The target is the SseB protein N-terminal domain-containing protein from Microterricola.

Target sequence: MSAARPATALERAIARAQQGSISPVTLLWTLSASEIVLLGMEKPPAGALPSSPFLLEDGAKTLLALFTHEDRAQPFLEANPATAPVSGMTVLTRLPDGLGIIVNPGSRLGCEIPAASISEFVEELLSTVIEGSDHAARADAHAVGLRPRIASPCTAQLV

Starting binder sequence: NLSSEKEDKEDISLFKDFLEKLKKGPPTPKSKNILKNFAKGIAKTMSPAAAKEIRELAEKYLN

The two are predicted to dock like this:
Amino acid sequence: MSAARPATALERAIARAQQGSISPVTLLWTLSASEIVLLGMEKPPAGALPSSPFLLEDGAKTLLALFTHEDRAQPFLEANPATAPVSGMTVLTRLPDGLGIIVNPGSRLGCEIPAASISEFVEELLSTVIEGSDHAARADAHAVGLRPRIASPCTAQLV
Amino acid sequence: NLSSEKEDKEDISLFKDFLEKLKKGPPTPKSKNILKNFAKGIAKTMSPAAAKEIRELAEKYLN
Repeated sequence: MSAARPATALERAIARAQQGSISPVTLLWTLSASEIVLLGMEKPPAGALPSSPFLLEDGAKTLLALFTHEDRAQPFLEANPATAPVSGMTVLTRLPDGLGIIVNPGSRLGCEIPAASISEFVEELLSTVIEGSDHAARADAHAVGLRPRIASPCTAQLV
Repeated sequence: NLSSEKEDKEDISLFKDFLEKLKKGPPTPKSKNILKNFAKGIAKTMSPAAAKEIRELAEKYLN
């Protein structure tokens, strides 16, 4: 079966980042501008994050699973039946410290974003966009250098 | 490496949504650089006409 063509702007950005055509930072800005799908056990109020979101454990790290659209979530719906459309900006700004992100787990058009890279990016995001949050202390802390990782279709880490 | 017209329109729409979320008021040098780099990053993957539109949207917002 031939490789599936990217179906969304975010999937196109993932493919381009995998090919080196855009930087990991450009991918993160694209994610922040995208609407994505989270899964969980119970449907949350509109616009809210699920209280029991679908998480993946990989050794010592915990990753929040995001999906570019519902088709990518299909393999996980039986165990995580509630879908929640949210903006990438909302997810990034409300993500608990220490969690990474995996986009489209199990898909060739997926990527992994380490927790440290998200923390660095969120400082820039909050300095640039209008988003309600408790981020004054983070705005004062500068972390130089992003270390985003682009996951292969499995959850393996790329360096 | 050429995207379709439909794909370019979707990518432009995403960029417009991003612009609507930017803070009101005078842009700082840092936010100007972020916007310029993001626009440059996505425009290089598009057709020349779509890339021009992305650049024009970014310039209009900065002024």

Every structure and outcome here is a computed prediction, and none has been tested by experiment.

Q: Is the binder edit G41→E expected to increase affinity for the target?

A: Yes, an increase is expected. G41, in the binder's second helix, only grazes target I22 and T26. Glutamate packs against them and hydrogen-bonds to T26 and to the side chain and backbone of S23. Reaching these polar groups probably outweighs the contacts lost elsewhere, with target A33 and T128. This candidate becomes the parent sequence, the best design so far, which later candidates build on until one beats it.

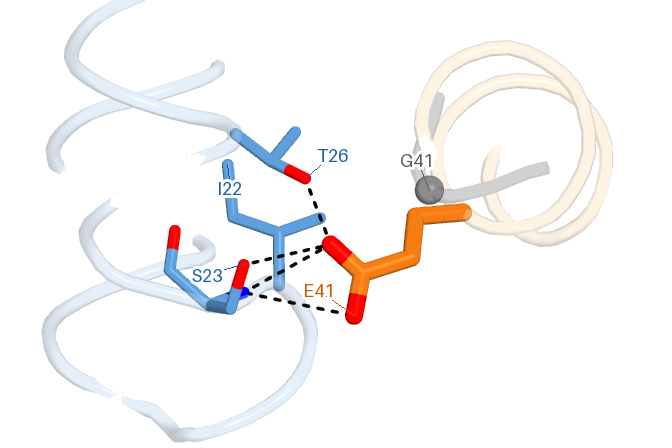
G41→E beside target I22, S23 and T26, with the old side chain gray, the new one orange and target residues blue. Each close-up shows one of several predicted models, with close polar atoms joined by dashes; the text follows the consensus of the predictions, so the two can differ.

Q: Suppose L14→V were present. Would the binder be predicted to bind more poorly?

A: No, about as well as before. L14, in the first helix, rests on target A9, T30 and A33. The shorter valine keeps A9 and A33 but lets go of T30, as does binder F38. A smaller hydrophobic side chain seems sufficient here, but with no gain, L14 stays.

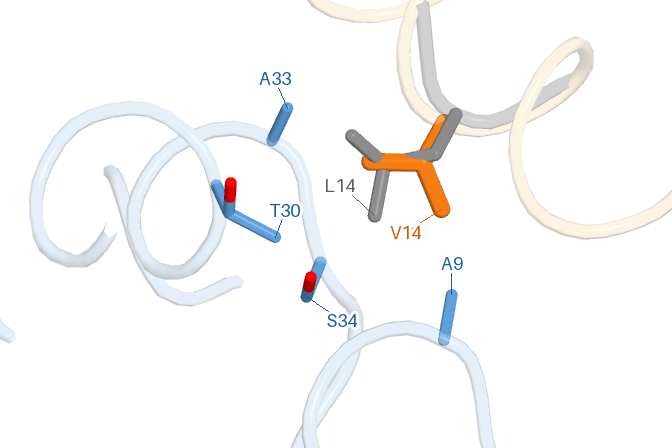
L14→V with target A9, T30, A33 and S34.

Q: True or false: D11→E strengthens predicted binding.

A: False; it gets weaker. D11, in the first helix, forms salt bridges with target R12 and R16. Glutamate does too, so the contacts do not explain the drop, though its longer, more flexible side chain may cost more to hold in place. D11 is retained.

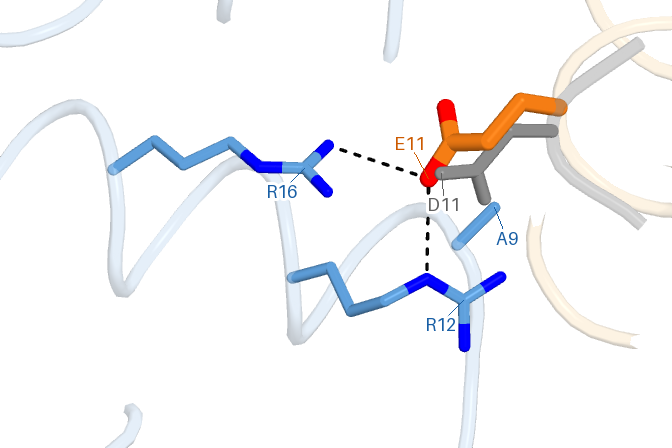
D11→E with target A9, R12 and R16.

Q: What is F18→I likely to do to binding?

A: Likely next to nothing. F18, in the first helix, lies against target W29, and isoleucine covers both W29 and A33. Small gains near target T128 and V129 come with losses at R16, T26 and T30. A bulky aliphatic group can apparently stand in for the ring. The parent sequence is unchanged.

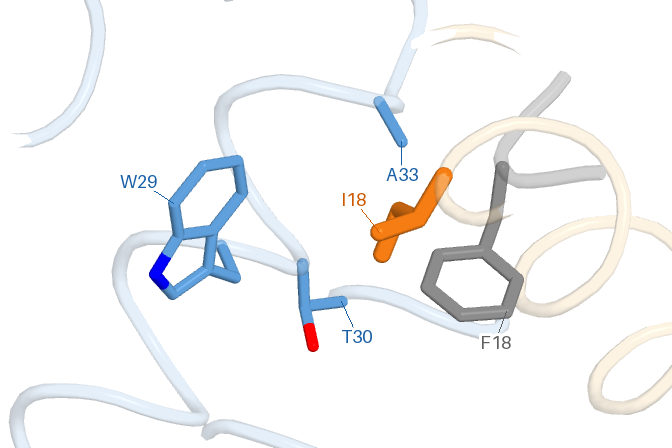
F18→I with target W29, T30 and A33.

Q: How does the I42→K candidate fare against the parent sequence in the predictions?

A: It fares far worse. I42, in the second helix, only brushes target T26 and T30, while lysine packs against T30 and hydrogen-bonds to it. The extra contact does not account for such a fall. Possibly the isoleucine supports the binder's own fold, or a positive charge is unwelcome near the target's arginines. The edit is dropped.

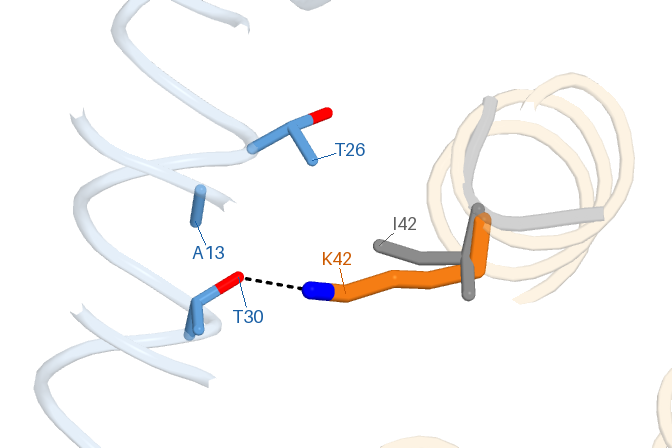
I42→K with target A13, T26 and T30.

Q: Is F38→A expected to raise the binder's affinity?

A: No; a large decrease is expected. From the second helix, F38 spreads across target T26, W29 and T30, whereas alanine reaches only W29. The binder shifts, bringing its F15 onto target T30 and A33 and breaking the salt bridges from binder E10 to R12 and from D11 to R16. The ring probably anchors the pose, and it stays.

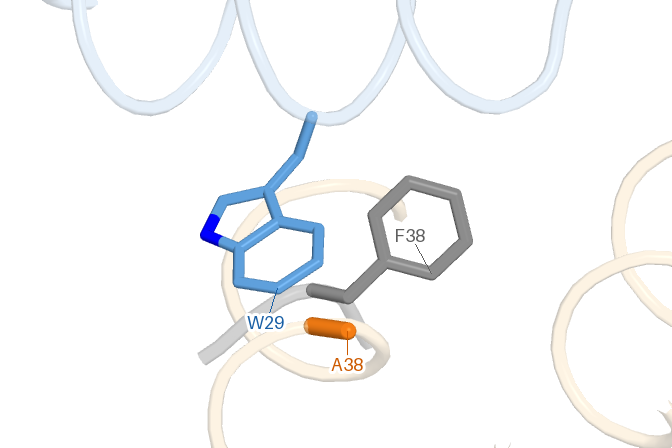
F38→A with target W29, the old binder laid onto the new pose.

Q: Suppose the binder carried D11→W. Would its predicted binding be poorer?

A: Yes, far poorer. Tryptophan trades the salt bridges with target R12 and R16 for packing on A9, A13 and T30. Binder E7 also turns its salt bridge from target R5 to R12. Hydrophobic contact seems a poor substitute for a charge that matches the arginines, and the candidate is set aside.

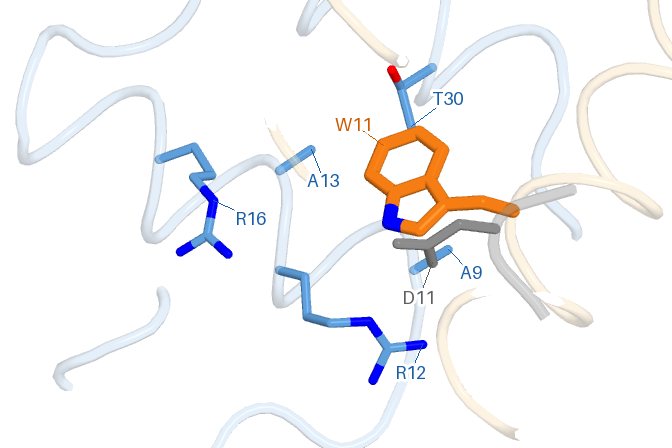
D11→W with target A9, R12, A13, R16 and T30.

Q: True or false: F18→A improves binding in the model.

A: False; binding weakens. Alanine hardly reaches target W29 or A33. Binder L22 comes into contact with W29, while F38 loses target T30. Since isoleucine is tolerated here, the position probably needs hydrophobic bulk more than aromaticity. F18 remains.

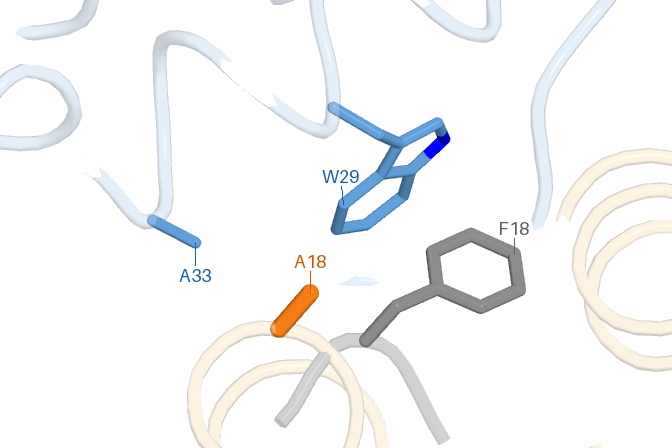
F18→A with target W29 and A33.

Q: What is the likely effect of E41→N on binding?

A: It likely diminishes it. Asparagine still sits against target I22 and T26 and bonds to the S23 backbone, but the hydrogen bonds to the S23 and T26 side chains disappear. Binder K44 gains one to the backbone of target S21, apparently too little to compensate. Glutamate's reach and charge may both matter, and E41 is kept.

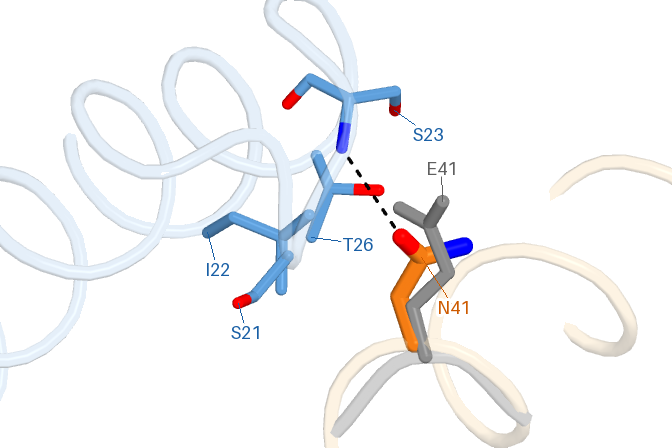
E41→N with target S21, I22, S23 and T26.

Q: How does predicted binding with L22→S compare with the parent sequence?

A: It is worse. L22, in the loop between the binder's helices, touches target T128 and V129 only lightly. Serine keeps a faint contact with V129, and binder K30 loses its hydrogen bond to target S127. These changes explain little, so leucine may be helping to shape the loop. It stays.

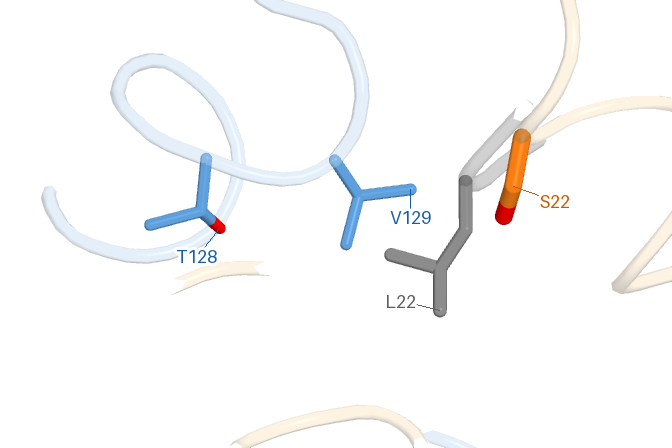
L22→S with target T128 and V129.

Q: Is E41→T expected to tighten binding?

A: No; a large loss is expected. The candidate has no reliable modelled position on the target, so its contacts cannot be read. Threonine is short and branched, and probably cannot reproduce glutamate's hydrogen bonds to target S23 and T26. The edit is discarded.

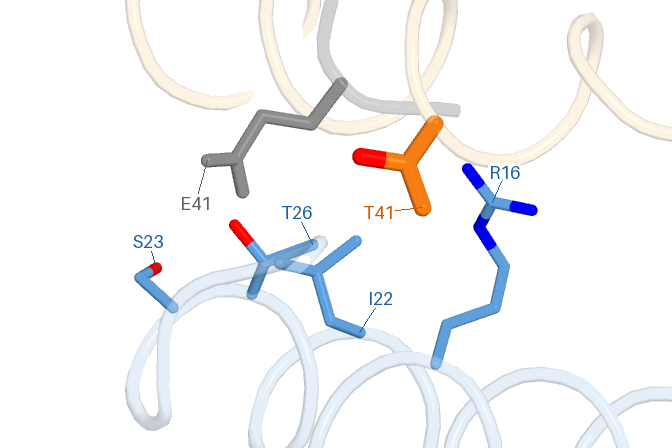
E41→T with target R16, I22, S23 and T26.

Q: Suppose D11→Y were made. Would the model show a poorer binder?

A: Yes, a poorer one. Tyrosine packs on target A9 and T30 and hydrogen-bonds to T30, but gives up the salt bridges with R12 and R16. Binder D8 picks up R12, while E7 and E10 lose their salt bridges. Along with the glutamate and tryptophan results, this suggests that the site prefers a side chain that is both short and acidic. D11 stays.

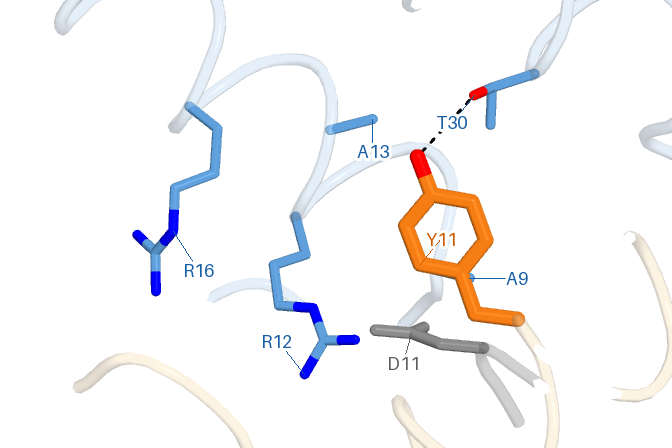
D11→Y with target A9, R12, A13, R16 and T30.

Q: True or false: E10→K is predicted to strengthen binding.

A: False; it weakens it. E10, in the first helix, forms a salt bridge with target R12, which lysine scarcely contacts. Replacing an attraction with a like charge is the probable cause, and the parent sequence keeps E10.

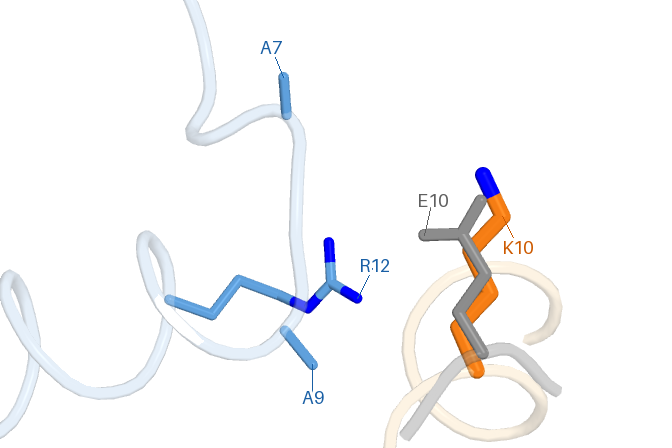
E10→K with target A7, A9 and R12.

Q: What is I34→S likely to do to binding?

A: Likely enhance it. I34, in the second helix, lies against target W29, E124 and T128. Serine hydrogen-bonds to W29 and packs against W29 and L125. The pose shifts, and binder F18 now also reaches target S32, A33 and M89, although binder L14, K21 and K30 each give up contact. The smaller, polar side chain may let the binder settle into a better fit. This candidate, carrying G41→E + I34→S, becomes the parent sequence.

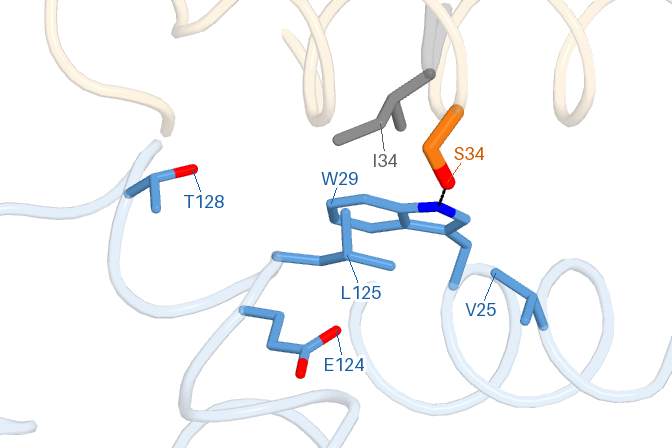
I34→S with target V25, W29, E124, L125 and T128.

Q: How does E41→T fare in the predictions when made on this parent sequence?

A: It fares far worse. As before, no trustworthy pose emerges. The binder seems to depend on glutamate's bonds to target S23 and T26 even with serine at its position 34, so E41 remains.

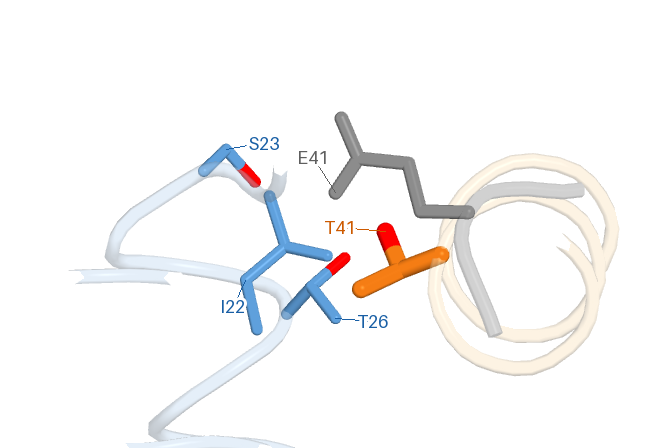
E41→T with target I22, S23 and T26, the variant laid onto the earlier design's pose.

Q: Is E41→R expected to increase affinity?

A: No; a steep decrease is expected, and the binder cannot be placed with confidence. Arginine is long enough, but it donates hydrogen bonds where glutamate accepts them. That probably suits the backbone and hydroxyl groups around target S23 and T26 badly. The edit is not kept.

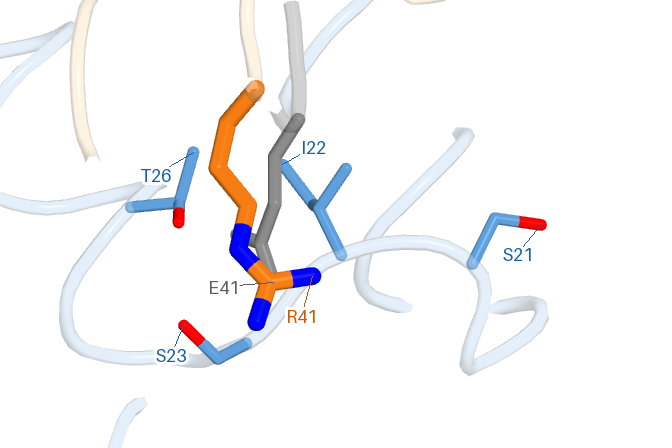
E41→R with target S21, I22, S23 and T26.

Q: Suppose E41→L were present. Would predicted binding suffer?

A: Yes, greatly, and the placement is again uncertain. Leucine could in principle pack against target I22, but its side chain offers no hydrogen bonds to S23 or T26. Filling the space appears not to be enough, and glutamate stays.

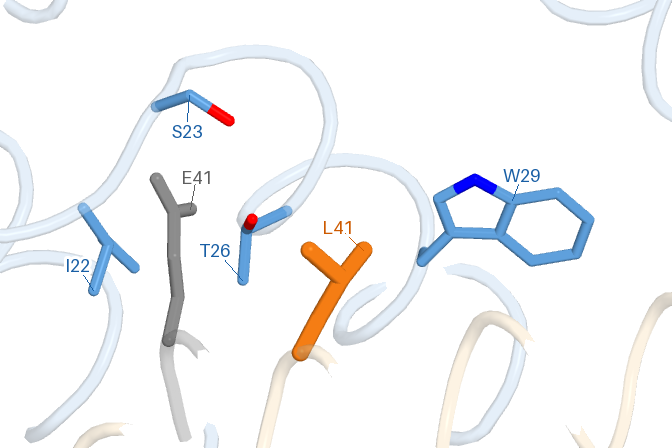
E41→L with target I22, S23, T26 and W29.

Q: True or false: P27→V makes modelled binding stronger.

A: False; it becomes weaker. P27, in the binder's central loop, skims target V129, and valine makes no lasting contact. Binder K23 loses its hydrogen bonds to the backbone of target T128 and V129, despite gains for binder S31, S34 and L35 nearby. Proline's rigidity may hold the loop in shape for those bonds, and P27 is retained.

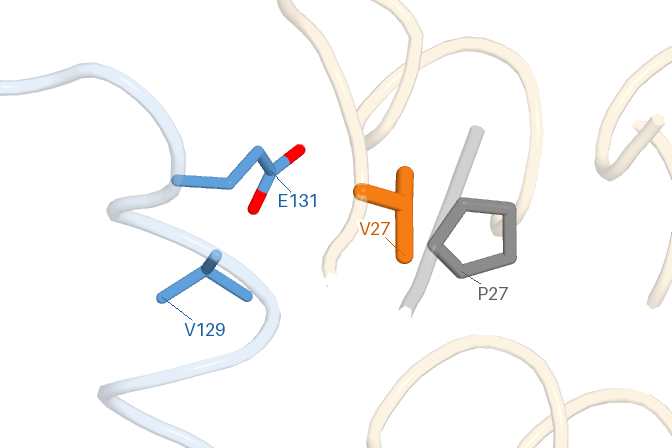
P27→V with target V129 and E131.

Q: What would E7→K probably do to binding?

A: Probably diminish it sharply. E7, early in the first helix, forms a salt bridge with target R5 and packs against R12. Lysine keeps only the packing. The pose shifts, and binder K23 loses its bonds to the target backbone. Repulsion from the arginines plausibly unsettles the wider interface, and the edit is rejected.

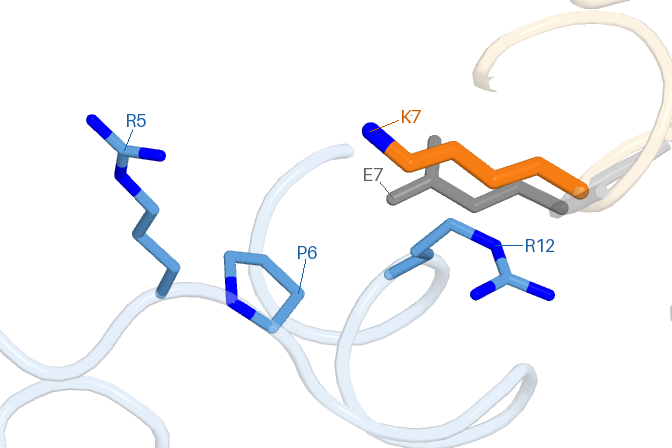
E7→K with target R5, P6 and R12.

The best design overall carries G41→E + I34→S. It is predicted to bind far better than the starting design, and its interface is modelled with confidence.

Final binder sequence: NLSSEKEDKEDISLFKDFLEKLKKGPPTPKSKNSLKNFAKEIAKTMSPAAAKEIRELAEKYLN

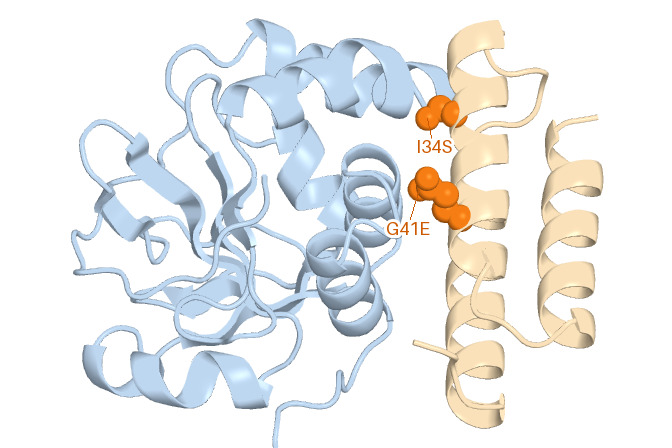
The whole final complex, with the target pale blue, the binder pale orange and the side chains that differ from the start as orange spheres.

The predictions favor a binder that meets target R5, R12 and R16 with acidic side chains: glutamate at binder positions 7 and 10, and aspartate at 11. They also favor glutamate at binder position 41, accepting hydrogen bonds from target S23 and T26, where every alternative tried does worse.

Around target W29, they favor the large ring of binder F38, hydrophobic bulk at position 18 and a small, hydrogen-bonding serine at 34. Position 14 accepts leucine or valine. Binder L22, P27 and I42 are worth keeping despite their modest contacts, and the first two may support the loop that lays binder K23 along target residues 128 to 131.

The predictions argue against positive charge at binder positions 7, 10, 41 and 42, against aromatic rings or a longer acid at 11, and against trimming either F18 or F38 to alanine.